Researcher: The target is a transglycosylase SLT domain-containing protein from an uncultured Caudovirales phage: MVVSIVTSLFTQAINPTPAIPELVIYKERPPLMQVDHKELARELLSKKDFKCFSYVMSKESAWKNKKNPHSSAAGVGQLLDSTYENLGMKRSKSEVAQTIAALAYIGRKYGNGGACAAALHFRKFNWY

The starting minibinder is: MLEELLKIKTAEDVKKFIEKHGGENAERFVRVANKIIASPDDDPDQRAFAIAVAYSFLKEKEQ

Here is the predicted structure of the unmutated complex.
Amino acid sequence: MVVSIVTSLFTQAINPTPAIPELVIYKERPPLMQVDHKELARELLSKKDFKCFSYVMSKESAWKNKKNPHSSAAGVGQLLDSTYENLGMKRSKSEVAQTIAALAYIGRKYGNGGACAAALHFRKFNWY
Amino acid sequence: MLEELLKIKTAEDVKKFIEKHGGENAERFVRVANKIIASPDDDPDQRAFAIAVAYSFLKEKEQ
């Protein structure tokens, strides 16, 4: 039956790599879903890095969208307006976006040291 | 790598970045990227950019 060969090729052509799931960003946004930003970070980071990152986010904001009344520091990561400007990102009320911005800041500032370098800095200076 | 991250503008740029740098972590990175893109209340291009910047952070933790 000739249909068997076509079925196999069709399956392979649609999903080019079994080890890498398809990135869903085509021309239309997928159906929206609620995302727990702490669990997102847990999935994104290694176990060790998540513990370090969560330590900082817990101390900065208790993982919540907070405003600092004395500076531009705001959000889950308590990032400054100047930090967003340097990253080329806009502020968002989304805690998901705020979490990713904090990760971007840590990546830029601490490089290979990552979230655990940021946590060590926070332990010494009460900021990261 | 950071300069490369700062140039990421689109979802395709994010995909190419993950394919280039992701190694064994590529599946996790794409899964997280898809969740961010599906999140309400955000500009999709900025979220794709943020995912790509976080990516270098993950790669450096494989040491």

Modeller: Every structure and binding outcome here is predicted rather than measured.

Researcher: The binder's Arg28 hydrogen-bonds to the backbone of target Glu43, and its Val32 rests against target Leu40, Glu43 and Leu44. Would it bind better or worse after Arg28Ile/Val32Asn?

Modeller: Much worse, as predicted, with no reliable bound arrangement. Isoleucine's side chain cannot donate that hydrogen bond, and asparagine is polar beside two leucines, so either could be responsible.

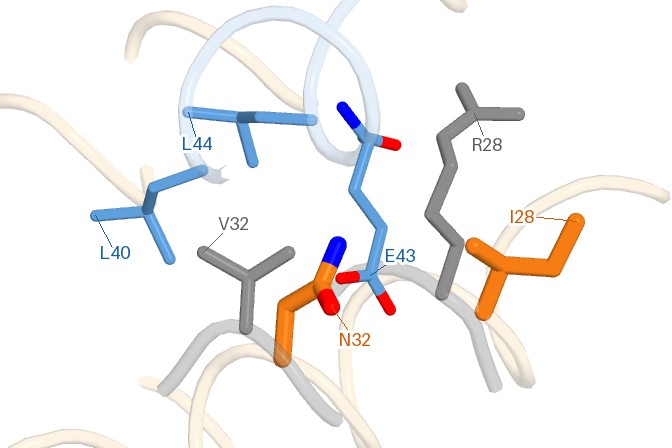
Arg28Ile/Val32Asn by target Leu40, Glu43 and Leu44, with old side chains gray, new ones orange and target residues blue. Throughout, dashed lines are the polar contacts of just the one model drawn; the text follows the consensus of the predictions, so the two can differ.

Researcher: Binder Ala26 grazes target Ile20, and loop residue Pro40 only brushes target Arg29, Ser94 and their surroundings. Should I expect Ala26Lys/Pro40Met to change binding?

Modeller: Yes, predicted binding improves greatly, making this the reference, our best design so far. The binder repositions, with Met40 against target Ala97 and Lys26 lacking a steady partner. Methionine's flexible, nonpolar reach may help, though neither replacement is isolated.

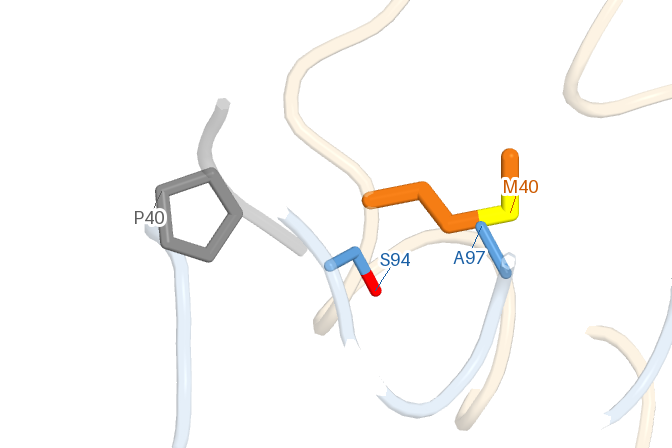
Pro40Met with target Ser94 and Ala97.

Researcher: Binder Lys15 has no steady contact, while Glu60 lies against target Asn112 and Gly113. Would Lys15Gln/Glu60Lys hold on more firmly?

Modeller: No, about as firmly in the model, so the reference stays. Gln15 hydrogen-bonds to target Leu23's backbone and touches Ile25, and Lys60 bonds to Asn112's backbone, without an evident net gain.

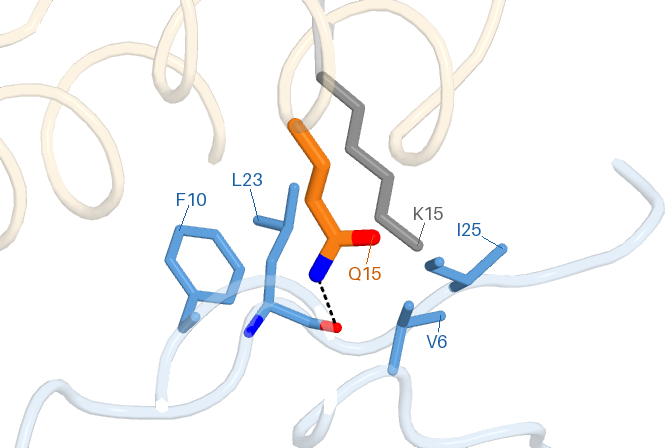
Lys15Gln with target Leu23 and Ile25.

Researcher: Binder Val32 contacts target Leu40 and Leu44, and Ile37 contacts target Ile25, Arg29 and Pro30. Better or worse after Val32Glu/Ile37Val?

Modeller: Far worse, by prediction. The binder shifts, Glu32 sits near the target's similarly negative Glu43, and the shorter Val37 loses steady contact. Charge repulsion and lost nonpolar packing probably both matter.

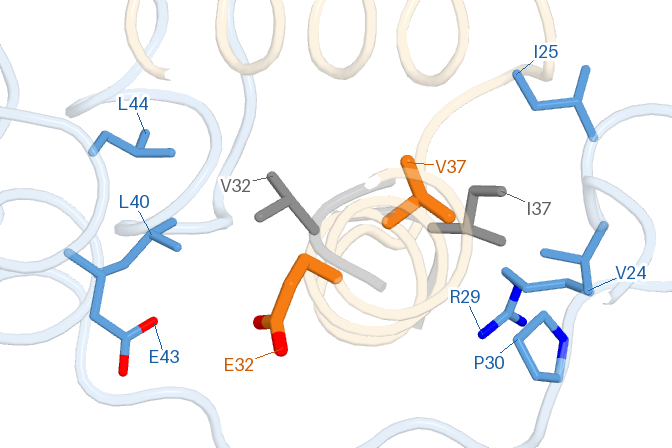
Val32Glu/Ile37Val with target Ile25, Pro30, Leu40, Glu43 and Leu44.

Researcher: Binder Gln46 touches target Met89 and Lys90, bonding to the latter's backbone, and Lys15 remains unpartnered. Does Lys15Gln/Gln46Glu leave binding intact or change it?

Modeller: Predicted binding stays similar, and the reference stands. Glu46 keeps both interactions with Lys90, while Gln15 only skims target Leu23. Placing a negative charge by that lysine brings no apparent benefit.

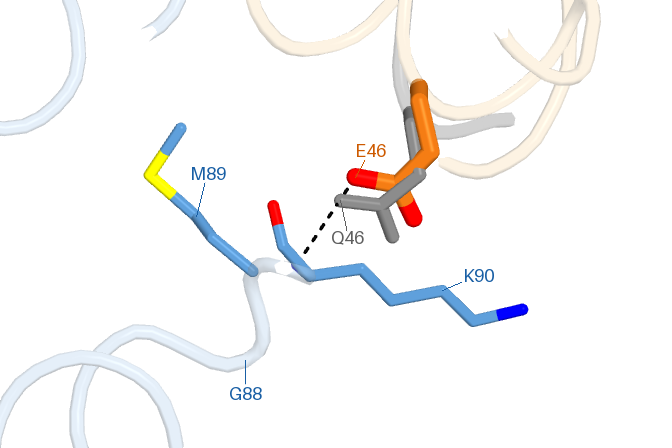
Gln46Glu with target Gly88, Met89 and Lys90.

Researcher: Binder Ile36 lightly touches target Leu40, Val96 and Ile100, and Asp42 hydrogen-bonds to target Ser92. Would Ile36Arg/Asp42Tyr grip more firmly?

Modeller: No, the expected grip is far weaker, with no dependable placement. Arginine would bring charge into a greasy patch, and bulky tyrosine might disrupt the loop's hydrogen bond.

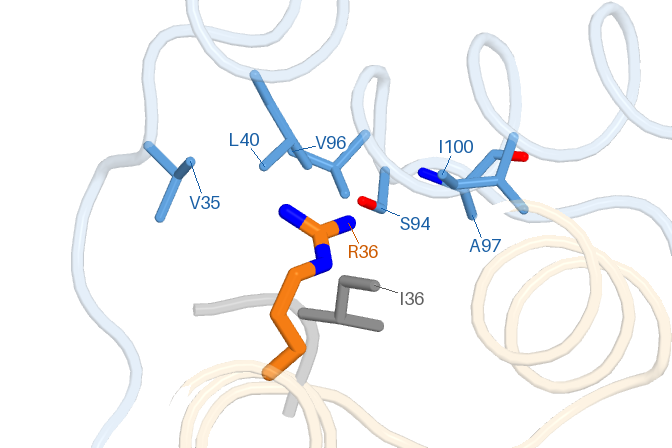
Ile36Arg with target Leu40, Val96 and Ile100.

Researcher: Besides Gln46 at target Met89 and Lys90, the binder has Phe57 against target Leu45, Leu103 and Asn112. Better or worse after Gln46Ile/Phe57Gln?

Modeller: Much worse, the prediction says. The binder moves, Ile46 touches Lys90 without the hydrogen bond, and Gln57 meets target Leu44 and Leu103. A polar amide probably covers those leucines less well than an aromatic ring.

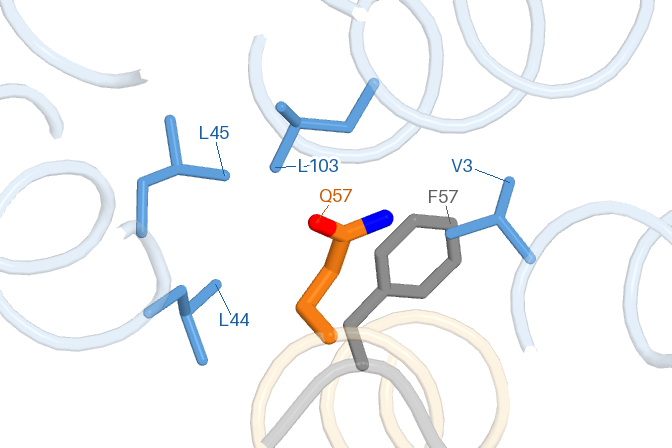
Phe57Gln with target Leu44, Leu45 and Leu103.

Researcher: Binder Lys35 lies against target Val35 and forms a salt bridge with target Glu43, while Ile51 has no steady contact. Should Lys35Ser/Ile51Arg change binding?

Modeller: Yes, predicted binding deteriorates sharply, and no convincing complex emerges. Serine lacks lysine's reach and charge. Arg51 might also disturb the binder's own fold.

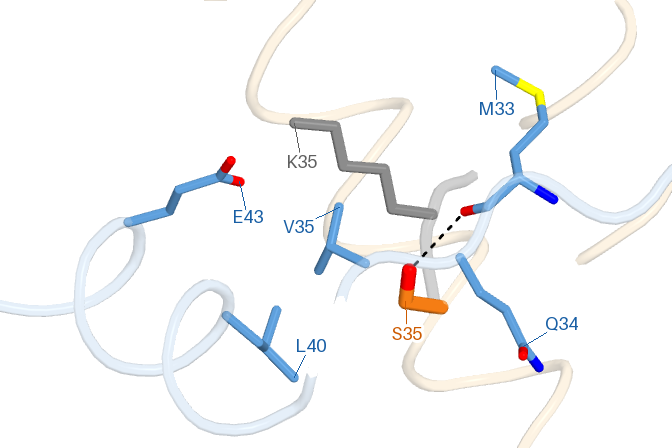
Lys35Ser with target Val35 and Glu43.

Researcher: Binder Phe57 still meets target Leu45, Leu103 and Asn112, and Glu60 meets Asn112 and Gly113. Would Phe57Tyr/Glu60Asp hold more firmly?

Modeller: No, the computed hold is about equal, so neither is adopted. Tyr57 keeps both leucine contacts and hydrogen-bonds to the backbone of target Leu103 and Gly107, while Asp60 disengages. Retaining the ring probably preserves the fit.

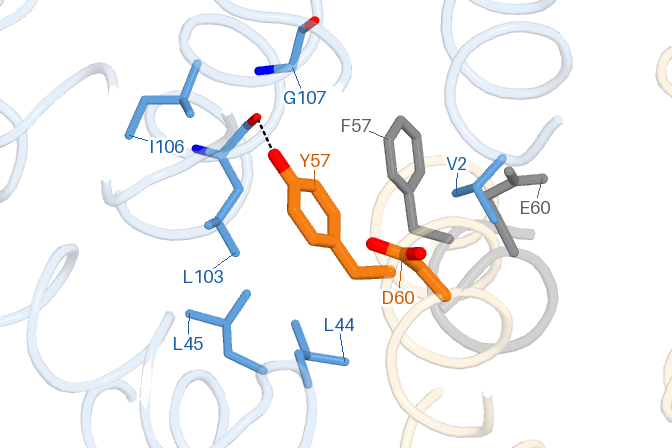
Phe57Tyr/Glu60Asp with target Leu45, Leu103 and Gly107.

Researcher: Binder Ile37 touches target Ile25, Arg29 and Pro30, and Arg47 sits near the likewise positive Arg29. Binder Phe49 touches target Met89, and Ala50 touches target Ile100. Better or worse after Ile37Met/Arg47Gln/Phe49Lys/Ala50Val?

Modeller: Far better in the prediction, and this becomes the reference. Met37 lies against target Ile25 and Tyr26, and Gln47 makes no steady contact. Lys49 keeps Met89 and bonds to target Gly88's backbone, while Val50 reaches both Ala97 and Ile100. Relieved repulsion and fuller packing plausibly help, but credit cannot be divided.

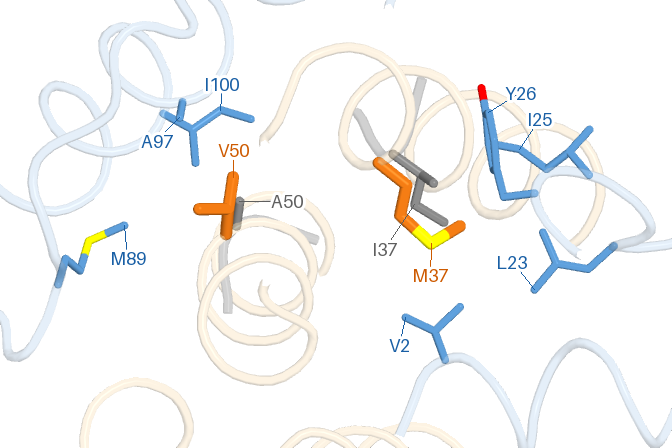
Ile37Met/Ala50Val with target Ile25, Tyr26, Ala97 and Ile100.

Researcher: Binder Val50 now sits against target Ala97 and Ile100, and Ala54 against target Leu44. Does Val50Tyr/Ala54Lys leave binding intact or change it?

Modeller: Modelled binding becomes far worse, with no trustworthy placement. Both side chains are much larger and probably crowd the closely fitting helices.

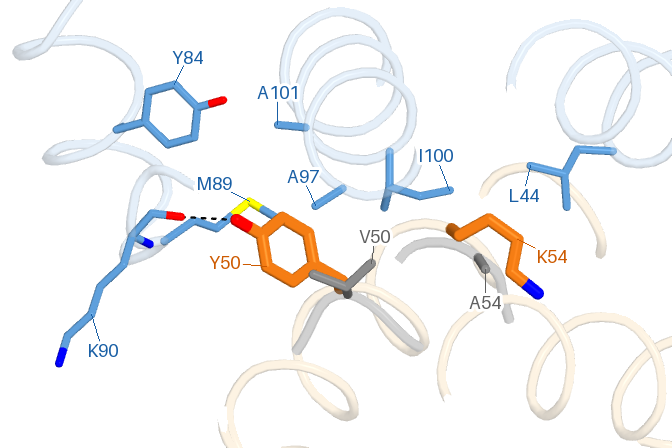
Val50Tyr/Ala54Lys with target Leu44, Ala97 and Ile100.

Researcher: Binder Lys15 still lacks a partner, and Arg28 now only grazes target Glu43. Would Lys15Gln/Arg28Gln hold more firmly?

Modeller: Yes, more firmly by prediction, giving a new reference. Gln15 hydrogen-bonds to target Leu23's backbone and Gln28 to Glu43's, a role amides suit. Gln15 brought no net gain in earlier pairings, so the benefit may depend on Gln28 or the intervening replacements.

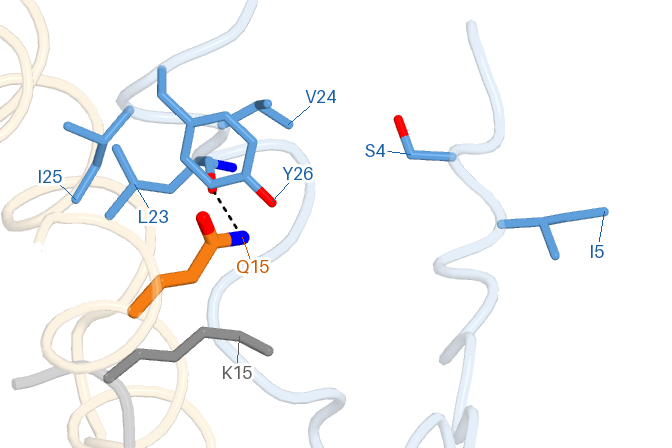
Lys15Gln with target Leu23, Val24 and Ile25.

Researcher: Binder Ala11 touches target Ile25 and Tyr26, Gln28 bonds to Glu43's backbone, Tyr55 has no steady contact, and Leu58 touches target Leu44. Better or worse after Ala11Val/Gln28Arg/Tyr55Ala/Leu58Ser?

Modeller: Predicted binding is much worse. Val11 keeps only Ile25, Arg28 retains the backbone bond, Ala55 stays unengaged, and Ser58 scarcely reaches Leu44. Thinner nonpolar packing is a plausible cause.

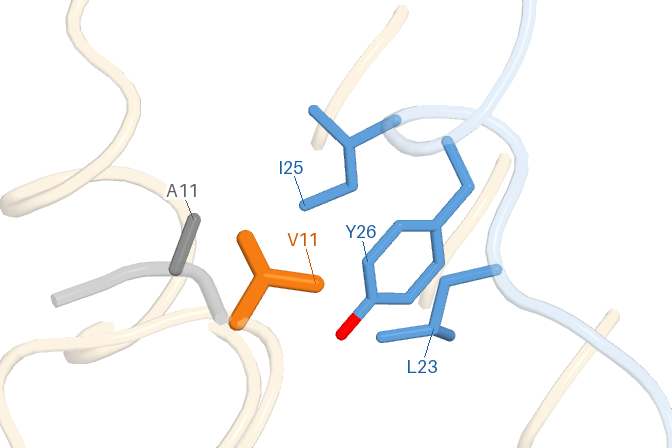
Ala11Val with target Leu23, Ile25 and Tyr26.

Researcher: Neither Tyr55 nor Glu60 of the binder steadily contacts the target now. Should Tyr55Phe/Glu60Lys change binding?

Modeller: Yes, for the worse, as modelled. Phe55 stays unengaged and Lys60 skims the target around Asn112. Binder Gln15 and Gln28 lose their bonds to the target backbone, though Gln28 bonds to Glu43's side chain instead. The local contacts don't explain these distant changes.

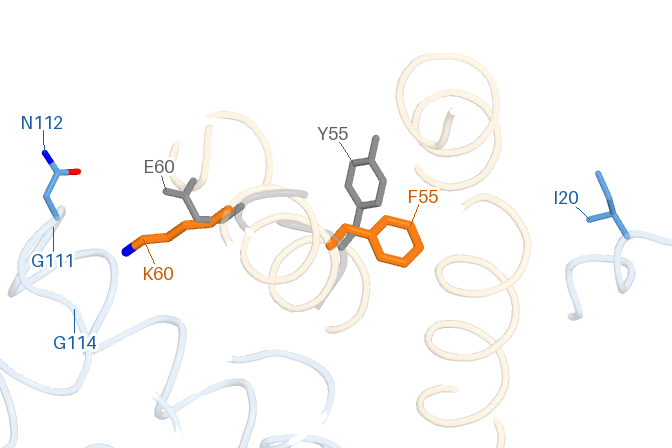
Tyr55Phe/Glu60Lys with target Gly111, Asn112 and Gly114.

Researcher: Binder Met37 rests on target Ile25 and Pro30, its backbone bonding to Arg29, and Phe57 covers target Leu45 and Leu103. Would Met37Ile/Phe57Leu hold more firmly?

Modeller: No, the predicted hold is far weaker. Ile37 keeps only Ile25, Leu57 trades Leu45 for Leu44, and binder Gln15 and Gln28 again lose their bonds. Both replacements are nonpolar, so shape and reach seem to matter too.

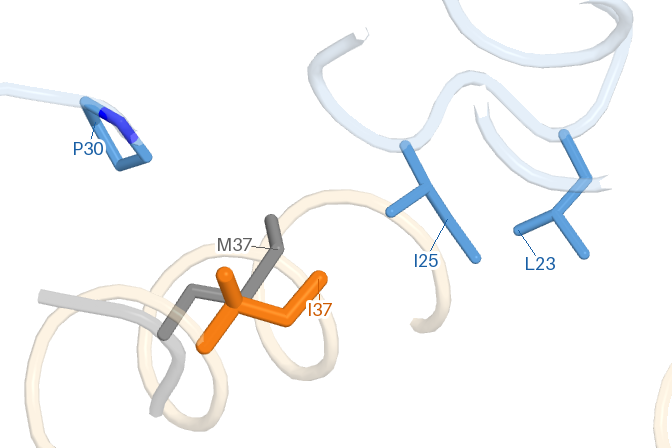
Met37Ile with target Leu23, Ile25 and Pro30.

Researcher: Binder Glu12 has no steady partner, while Met40 touches target Ala97 and bonds through its backbone to Arg29. Better or worse after Glu12Arg/Met40Phe?

Modeller: Worse, according to the model. Arg12 finds no partner. Phe40 keeps both contacts and adds target Ser94, but binder Ser39 loses its backbone bond to Ser94, and Ile36 leaves target Ile100. The rigid ring may displace its neighbours.

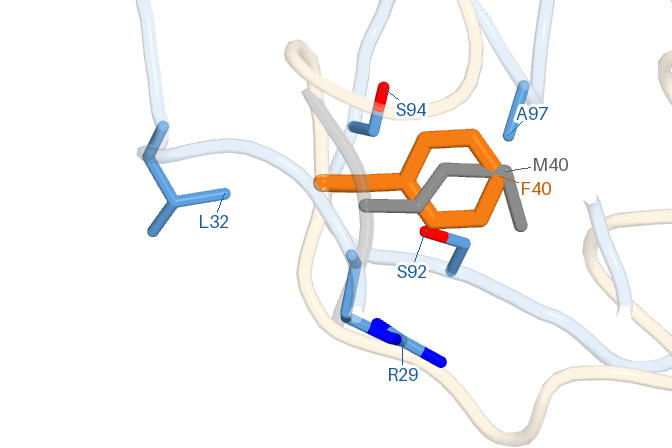
Met40Phe with target Arg29, Ser94 and Ala97.

Researcher: Which design comes out best overall?

Modeller: The reference carrying Lys15Gln/Ala26Lys/Arg28Gln/Ile37Met/Pro40Met/Arg47Gln/Phe49Lys/Ala50Val, predicted to bind far better than the start: MLEELLKIKTAEDVQKFIEKHGGENKEQFVRVANKIMASMDDDPDQQAKVIAVAYSFLKEKEQ

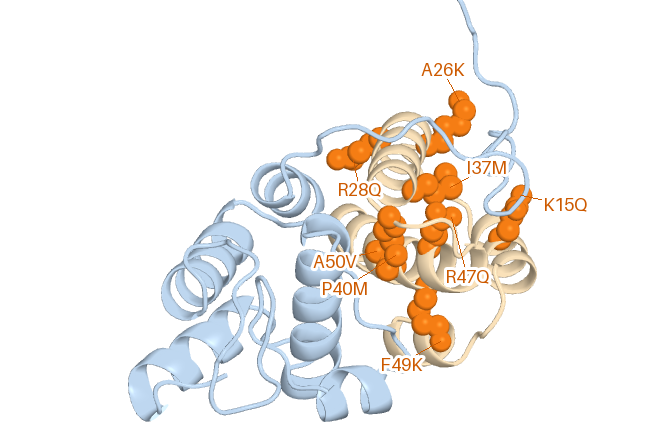
The final complex, with the target pale blue, the binder pale orange and side chains differing from the start as orange spheres.

Researcher: What does this target want from a binder?

Modeller: The predictions favor nonpolar coverage of its helices: binder Val32 and Leu58 at target Leu44, Ile36 and Val50 at Ile100, a small Ala54, and an aromatic ring at 57 against Leu45 and Leu103. Flexible methionines suit binder positions 37 and 40, reaching target Ile25 and Ala97.

Around that core, they favor binder Lys35 pairing with target Glu43, and Gln15, Gln28, Gln46 and Lys49 hydrogen-bonding to the target backbone. They argue against polar or charged side chains at 32, 36 and 58, bulk at 50 and 54, losing the ring at 57, and probably positive charge at 47 beside target Arg29. Because replacements always come in groups, each single-position preference remains an inference.